The starting design is a helical minibinder of 91 residues, set against the ascorbate-specific PTS system EIIA component from Vagococcus. All structures and binding effects described here come from computation, not experiment.

Target: MLKDKLKDNNIIMNGVVNSWEDSITMVSQPLLEEEVIVPNYVDAMINSVKEHGPYIVIGKHLALAHARPEDGANNLGISVLKLANPIEFGNEEMDPVKLVFCLAATDSYSHLNIMKELVSLINDETRLEKLAATDSKEDFKKILFEENLNN

Starting design: MSFTAEEVIDKLIELFEELKEEIKDKDDEEAFEEALEESDVVDKFRELFEEIKEGGDKELYEFAKSIFFILAEFFLSEDQFRILARHVLGR

Structure prediction before any mutation:
Amino acid sequence: MLKDKLKDNNIIMNGVVNSWEDSITMVSQPLLEEEVIVPNYVDAMINSVKEHGPYIVIGKHLALAHARPEDGANNLGISVLKLANPIEFGNEEMDPVKLVFCLAATDSYSHLNIMKELVSLINDETRLEKLAATDSKEDFKKILFEENLNN
Amino acid sequence: MSFTAEEVIDKLIELFEELKEEIKDKDDEEAFEEALEESDVVDKFRELFEEIKEGGDKELYEFAKSIFFILAEFFLSEDQFRILARHVLGR
Repeated sequence: MLKDKLKDNNIIMNGVVNSWEDSITMVSQPLLEEEVIVPNYVDAMINSVKEHGPYIVIGKHLALAHARPEDGANNLGISVLKLANPIEFGNEEMDPVKLVFCLAATDSYSHLNIMKELVSLINDETRLEKLAATDSKEDFKKILFEENLNN
Repeated sequence: MSFTAEEVIDKLIELFEELKEEIKDKDDEEAFEEALEESDVVDKFRELFEEIKEGGDKELYEFAKSIFFILAEFFLSEDQFRILARHVLGR
């Protein structure tokens, strides 16, 4: 699921941001360009964090930005931002954030397998550290999808 | 004794699926909240969070809260989300 939806255009390497709001804006850009989401969806993601706290920090150093389909999701899509410098979302247990995923879904169930794949990543601290240290999109994809098999 | 992260996701999905069946004919806030008050699903959410909290893994508890909010946004309208979060987490 994740491998099928996360294409080269949806991977932003070494983004430089000044705030967690900027990180959400930046990670959403590929989905905006593809018309997977509309501008209101970005505002909705940011406002939800302001209202409910940084619940989108779902593991050590990883955030999953999302909003509701009616906030402006046209299709199922995902993007990822690897941050040049880690940032604070305000979750003392999980901060700083190094990876921000943005997920758009059109219905209640379409994203569940993507979320389960992300859990596998959260439980693999070595893989997270490798992803955070990677400079190339090609290597990032290999590490994320376990395509680094040499045999 | 303690849950894995994947077990937490699966249990929360099961509860949201149960909730979705109980609310699928409830279009307004009053009907939704009445359905929550008549259902045991809120108690099941609370019990899950208490079990995770009693396990002592602070990161897993924060993860569980994060997944709850994420799933709530997918399953519920904004108003329903606020109502459920208030009943389950006291917010």

The binder's helix 4 lies across the target's loops around Y55 and H66 and reaches the helix bearing H111 and M115. Helix 1 rests against target L112, K116 and V119, while helix 5 meets target E51 and H52. All mutations are in the binder, and each mutant is built on and compared with the best design so far.

## Mutant 1

What does S66N do? In helix 4, S66 hydrogen-bonds to the backbone of target Y55 and V57 and touches I58.

Prediction: Affinity increases, and S66N is carried forward. The asparagine keeps the bond to V57 and packs against Y55. Its longer side chain probably fits this loop better, though contacts also shift elsewhere.

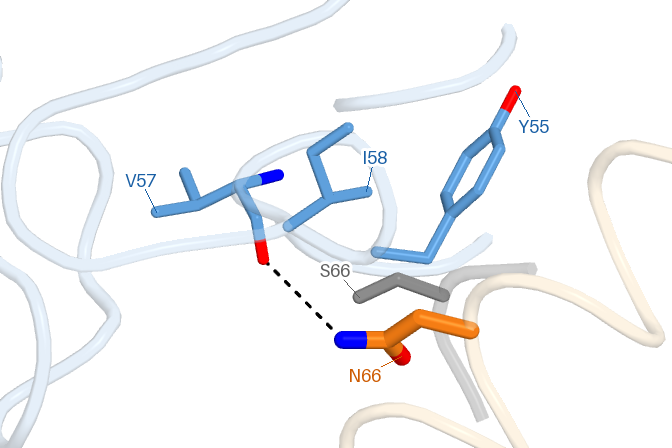
S66N beside target Y55, V57 and I58, with the old side chain gray, the new one orange and target residues blue. Dashes in these pictures mark polar contacts in a single prediction; the discussion ignores those that don't recur across predictions.

## Mutant 2

How does E6D+E59K+F69M+E78F fare? E6 touches target S120 and F69 lies against target H52 and Y55. E59 and E78 sit near like charges, target E93 and E51 respectively.

Prediction: Affinity decreases sharply. K59 gains a salt bridge to target E125, M69 keeps the old partners and F78 reaches target H52, but the shorter D6 only grazes the surface. These contacts hardly explain so large a drop.

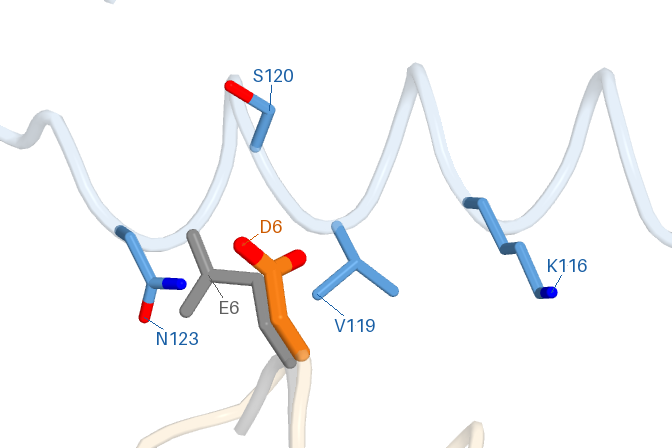
E6D near target V119, S120 and N123.

## Mutant 3

What comes of K20R+F63Y? K20, in helix 1, only brushes target Y109, and F63, in helix 4, rests on target V119.

Prediction: This pair decreases affinity. R20 settles against Y109, while Y63 trades V119 for target I122. The added hydroxyl may sit poorly in this nonpolar patch, but either mutation could be responsible.

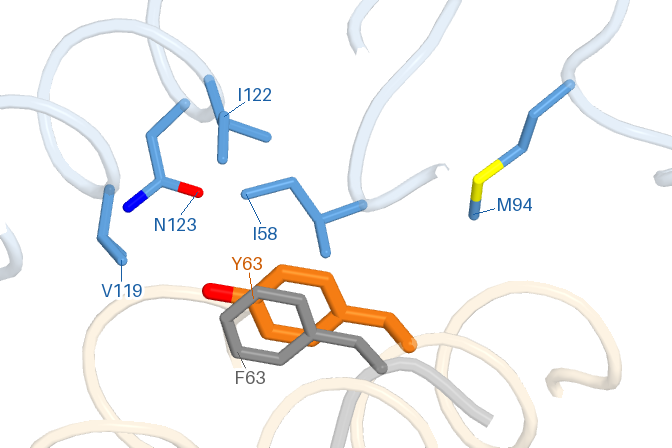
F63Y with target M94, V119 and I122.

## Mutant 4

What about E59D+F63Q+L76I+F81E? E59 is near target E93, F63 contacts target V119, and the backbone of loop residue L76 bonds to target R68. F81 has no lasting partner.

Prediction: Affinity is essentially unchanged, so the mutations are not kept. D59 still faces a like charge, and I76 preserves the backbone bond. Q63 hydrogen-bonds to the backbone of target I58 and E81 pairs with R68, perhaps offsetting the lost packing.

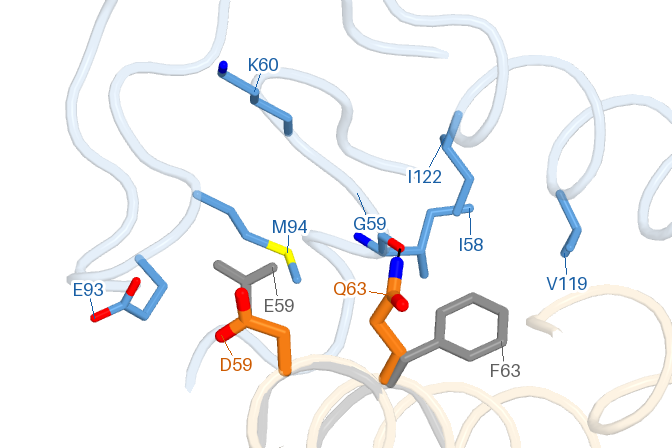
F63Q and E59D near target I58, E93 and V119.

## Mutant 5

Where does D10E+F63Y+F74D+F75I lead? D10 forms a salt bridge with target K116, and F63 meets target V119. F74 nestles among target H66, P69, A105 and H111, while F75 covers target Y109 and L112.

Prediction: There is a large decrease in affinity. E10 and I75 make no stable contacts, Y63 moves to target I122, and D74 hydrogen-bonds to target S108. One plausible cost is placing a charge where a ring filled a pocket.

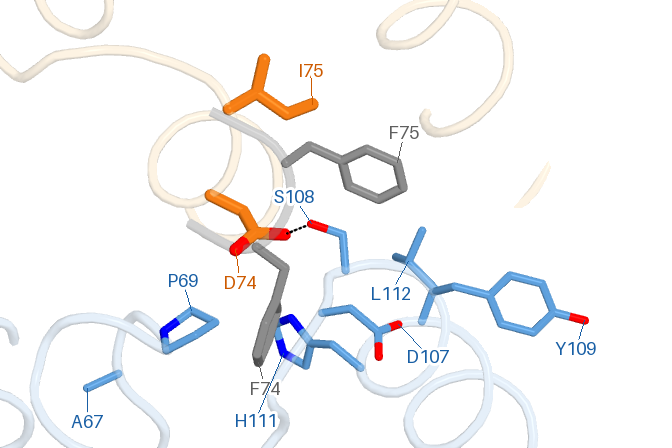
F74D and F75I with target S108, Y109, H111 and L112.

## Mutant 6

What is the effect of A5E+E73M+F74G+E78H? A5 skims target V119 and N123. E73 hydrogen-bonds to target S48, Y55 and H66 and lies against R68. F74 fills its pocket, and E78 neighbors target E51.

Prediction: Affinity decreases steeply. E5 and H78 gain hydrogen bonds to target N123 and H52 respectively, but M73 retains only packing on Y55, and G74 offers just a backbone bond to target S108. The emptied pocket and lost polar network are likely causes.

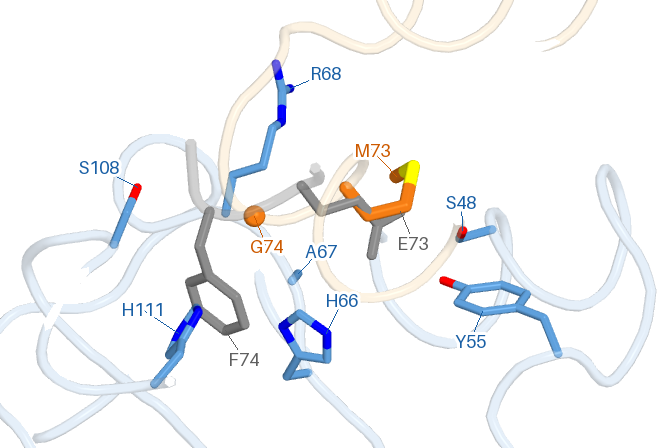
F74G and E73M with target S48, Y55, H66 and H111.

## Mutant 7

How does I70S+L71N+E73M+F81Y compare? I70 packs against target Y55, H66 and M115, and L71 also touches M115. E73 holds its polar network, while F81 has no regular contact.

Prediction: A decrease in affinity follows. S70 and N71 hydrogen-bond to target H66 and H111 respectively, but both leave M115. M73 keeps only its backbone bond to target R68, and Y81 finds no steady partner. The loss may reflect several weakened contacts together.

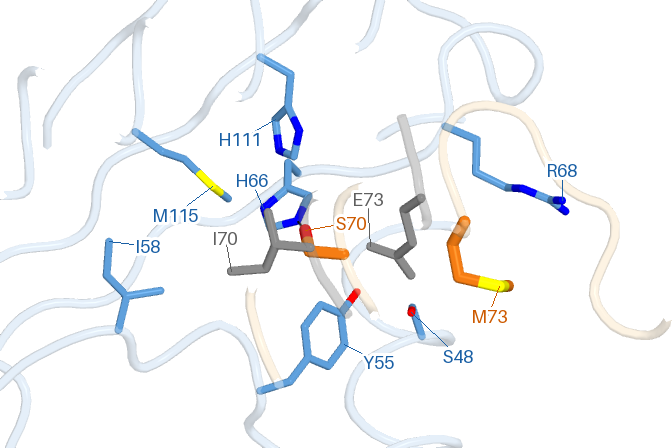
I70S and E73M near target Y55, H66, R68 and M115.

## Mutant 8

What happens with E59H+N66T+I70N+F74H? Along helix 4, E59 faces target E93, N66 holds target Y55 and V57, I70 meets target Y55, H66 and M115, and F74 occupies the pocket by target H111.

Prediction: Affinity decreases greatly, and the binder cannot be placed reliably, so its new contacts are unknown. Changing so much of the central helix may remove too much support.

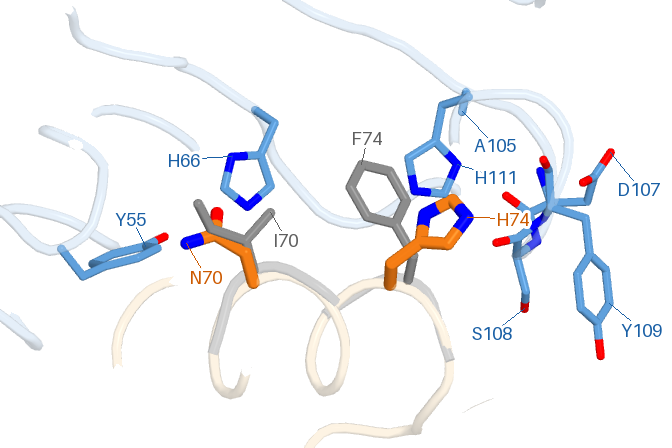
F74H and I70N near target Y55, H66 and H111, with the mutant overlaid on the earlier design's pose.

## Mutant 9

What does F74H do alone? The phenylalanine touches target H66, P69, A105 and H111.

Prediction: The single mutation greatly decreases affinity. H74 packs and hydrogen-bonds with target S108 and H111 but loses the other pocket contacts. The site appears to favor a large nonpolar ring, which could also help explain mutants 5, 6 and 8.

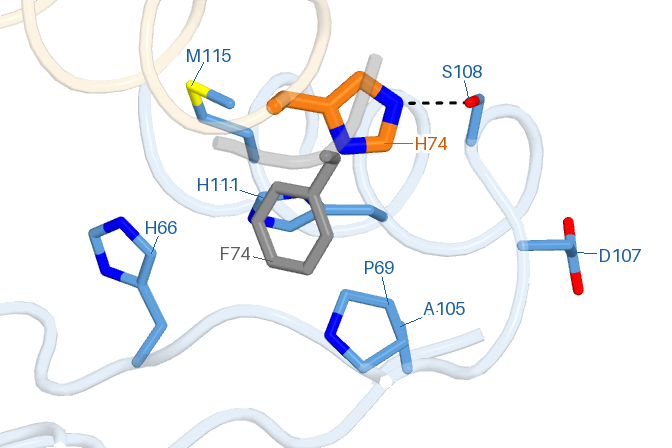
F74H among target H66, P69, A105, S108 and H111.

## Mutant 10

How does E59N+E73D+F74Q+E78K perform? E59 and E78 lie near target E93 and E51 respectively. E73 bonds to target S48, Y55 and H66, and F74 sits in its pocket.

Prediction: Affinity shows a heavy decrease. N59 makes little contact, while D73 and K78 form salt bridges with target R68 and E51 respectively. Q74 touches target H111 and bonds to the A67 backbone. The new charge pairs apparently cannot make up for the missing ring and the network at 73.

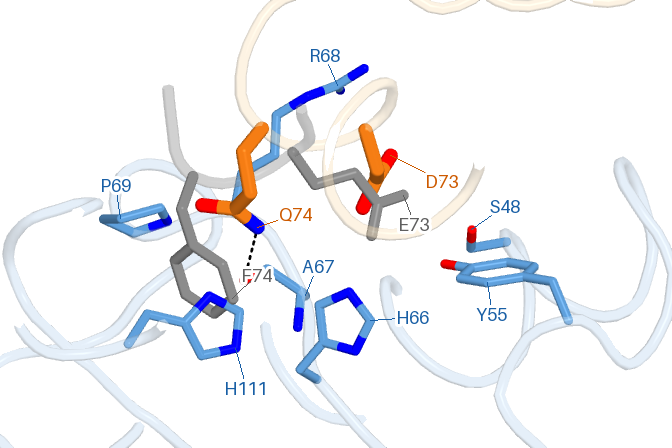
E73D and F74Q with target A67, R68 and H111.

## Mutant 11

What does A5D+I13L bring to helix 1? A5 is at the fringe of target V119 and N123, and I13 leans on target L112 and K116.

Prediction: Affinity decreases substantially. D5 touches V119 and bonds to N123, while L13 keeps only L112. Binder I9 also loses target M115 and V119, suggesting that the helix sits less snugly. Neither mutation can be singled out.

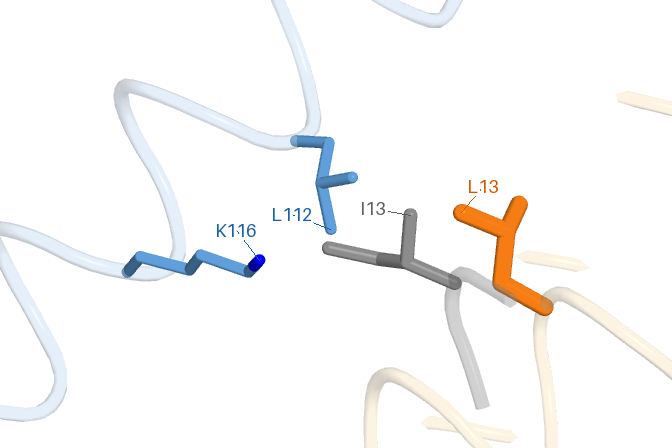
I13L beside target L112 and K116.

## Mutant 12

What results from E17K+E59D+L71M+E78G? E17 touches target Y109 and L71 touches target M115, while E59 and E78 each face a target glutamate.

Prediction: Affinity stays about level, and the best design so far stands. K17 still meets Y109, D59 remains near target E93, and M71 and G78 make only faint contact. These positions seem tolerant, although gains and losses could be cancelling.

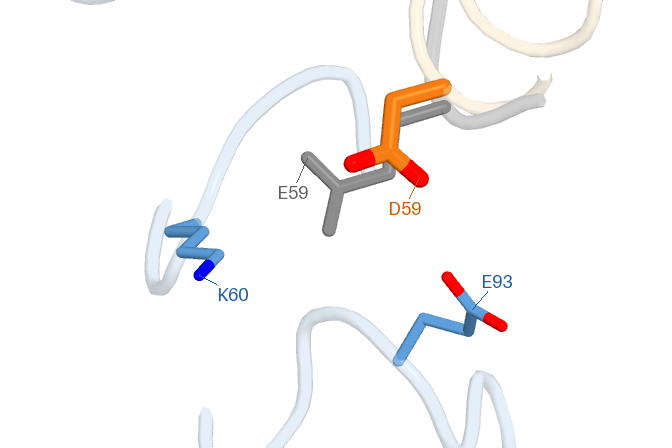
E59D near target K60 and E93.

## Mutant 13

What does I9Y+E59L change? In helix 1, I9 packs against target M115, K116 and V119. E59 sits close to the negative charge of target E93.

Prediction: The pair increases affinity, and both mutations join S66N. Y9 keeps the old packing and adds a hydrogen bond to the backbone of target L112. L59 lies against target K60, E93 and M94, replacing likely repulsion with nonpolar contact. Either or both could account for the gain.

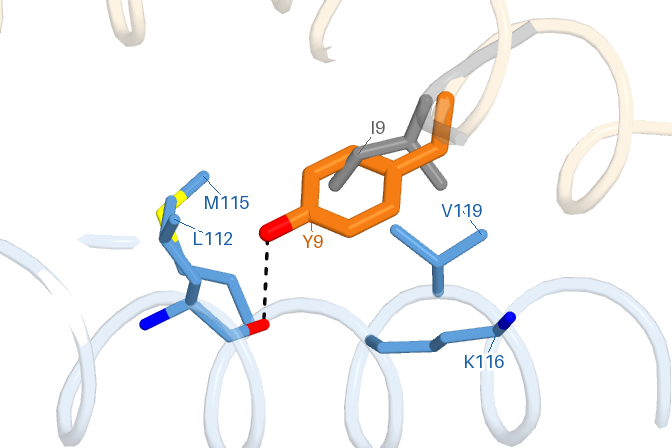
I9Y with target L112, M115, K116 and V119.

## Mutant 14

How does I67Y+E73S turn out? I67 contacts target I58, while the E73 side chain bonds to target S48, Y55 and H66 and rests on R68.

Prediction: Affinity decreases. Y67 bonds to the I58 backbone and reaches target M115 and V119, but S73 holds only H66. Serine is probably too short to span this site, though the bulk of Y67 could also matter.

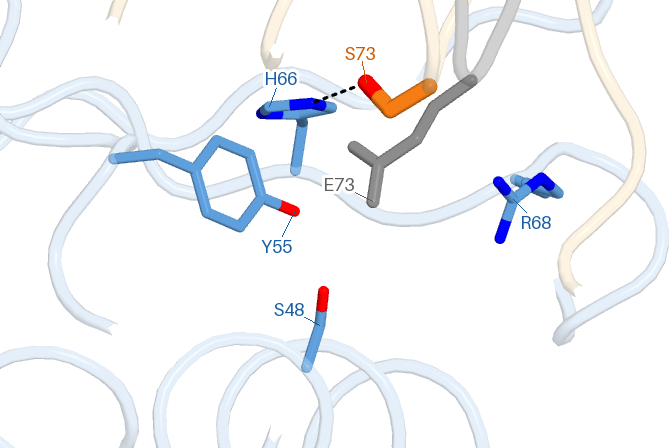
E73S near target S48, Y55, H66 and R68.

## Mutant 15

What follows from A5K+Y9N+L59K+L76F? A5 skirts target V119 and N123, Y9 grips the target helix from L112 to V119, and L59 covers target K60, E93 and M94. The L76 backbone bonds to target R68.

Prediction: The combination decreases affinity. F76 keeps the backbone bond, but N9 touches only V119, and both lysines make glancing contact. Binder D10 also loses its salt bridge to target K116. Thinner packing at 9 and 59 is a likely cause.

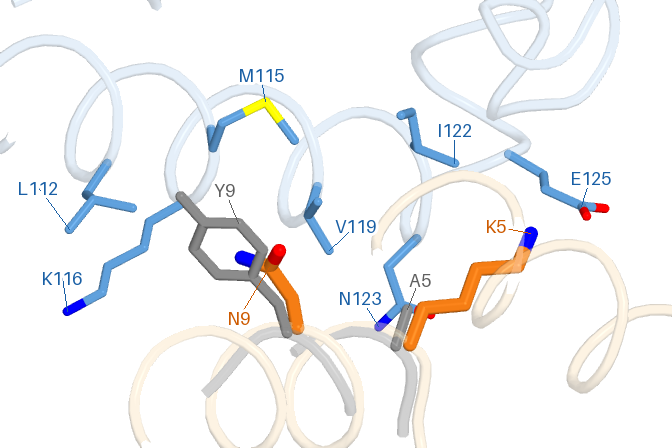
Y9N and A5K along target L112, M115, V119 and N123.

## Mutant 16

What is the result of E6V+F63M+I70S+E73Y? E6 bonds to target S120, and F63 touches target V119 and I122. I70 meets target Y55, H66 and M115, beside the polar network of E73.

Prediction: Affinity increases, and all four mutations are carried forward. V6 packs against target V119, S120 and N123, and M63 fits among target G59, M94 and I122. S70 hydrogen-bonds to the Y55 backbone and, through its own backbone, to H66. Y73 spreads over target S48, Y55, A67 and R68.

Broad ring contact may replace the glutamate's hydrogen bonds in a way that methionine, aspartate and serine do not. I70S also appears in mutant 7, so its value may depend on its neighbors. No mutation here is tested alone.

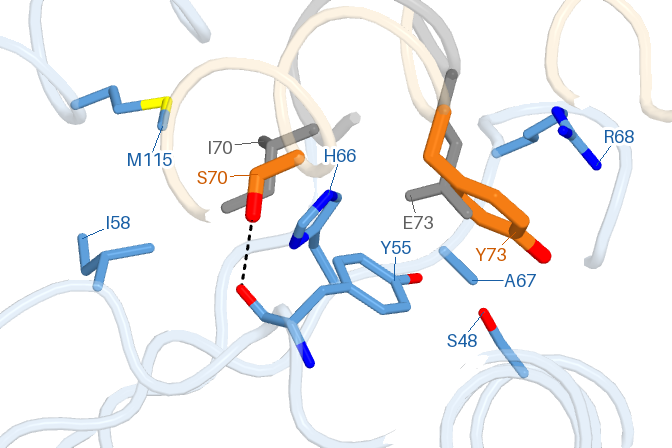
E73Y and I70S with target S48, Y55, H66, A67 and R68.

## Mutant 17

Where does Y9T+L59F leave the design? Y9 bonds to the backbone of target L112 and packs on M115, K116 and V119. L59 touches target K60 and M94.

Prediction: These mutations decrease affinity. T9 reaches only V119, and F59 swaps the leucine's partners for target E93. As with asparagine, a small residue at 9 seems to leave the target helix poorly covered, although F59 may share the cost.

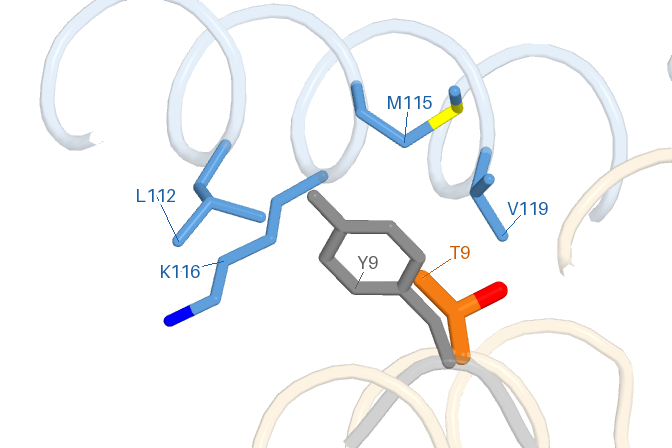
Y9T beside target L112, M115, K116 and V119.

## What this target wants

The best design overall is mutant 16, which carries E6V+I9Y+E59L+F63M+S66N+I70S+E73Y. Its predicted affinity shows a large increase over the start, and its interface is modelled with confidence.

Final design: MSFTAVEVYDKLIELFEELKEEIKDKDDEEAFEEALEESDVVDKFRELFEEIKEGGDKLLYEMAKNIFFSLAYFFLSEDQFRILARHVLGR

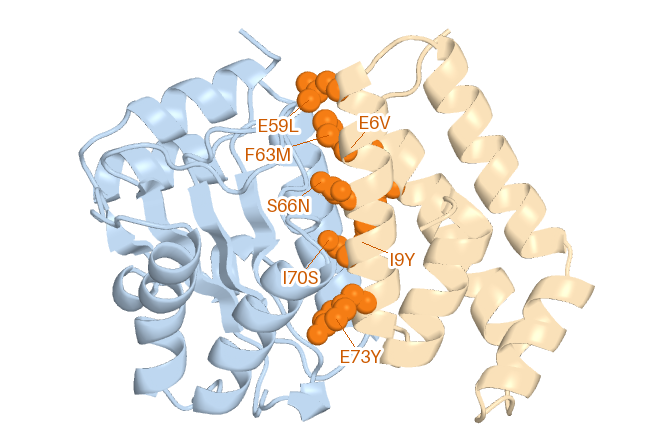
The final complex, with the target pale blue, the binder pale orange and side chains that differ from the start as orange spheres.

The predictions favor an interface carried by binder helix 4. The clearest evidence, from single mutations, supports phenylalanine at 74, near target P69 and H111, and asparagine at 66, bonding to the target V57 backbone. Combined mutations support tyrosine at 73 over target Y55 and R68, a small polar serine at 70, and nonpolar leucine and methionine at 59 and 63 around target M94.

On helix 1, the predictions favor valine at 6 and tyrosine at 9 against the target helix bearing V119. I13 retains its packing on target L112, and D10 its salt bridge to target K116.

Above all, the predictions argue against polar residues or glycine at 74. More tentatively, they disfavor small polar residues at 9, short ones at 73, tyrosine at 63 and charges at 5. Extra hydrogen bonds or salt bridges are not expected to make up for an emptied pocket.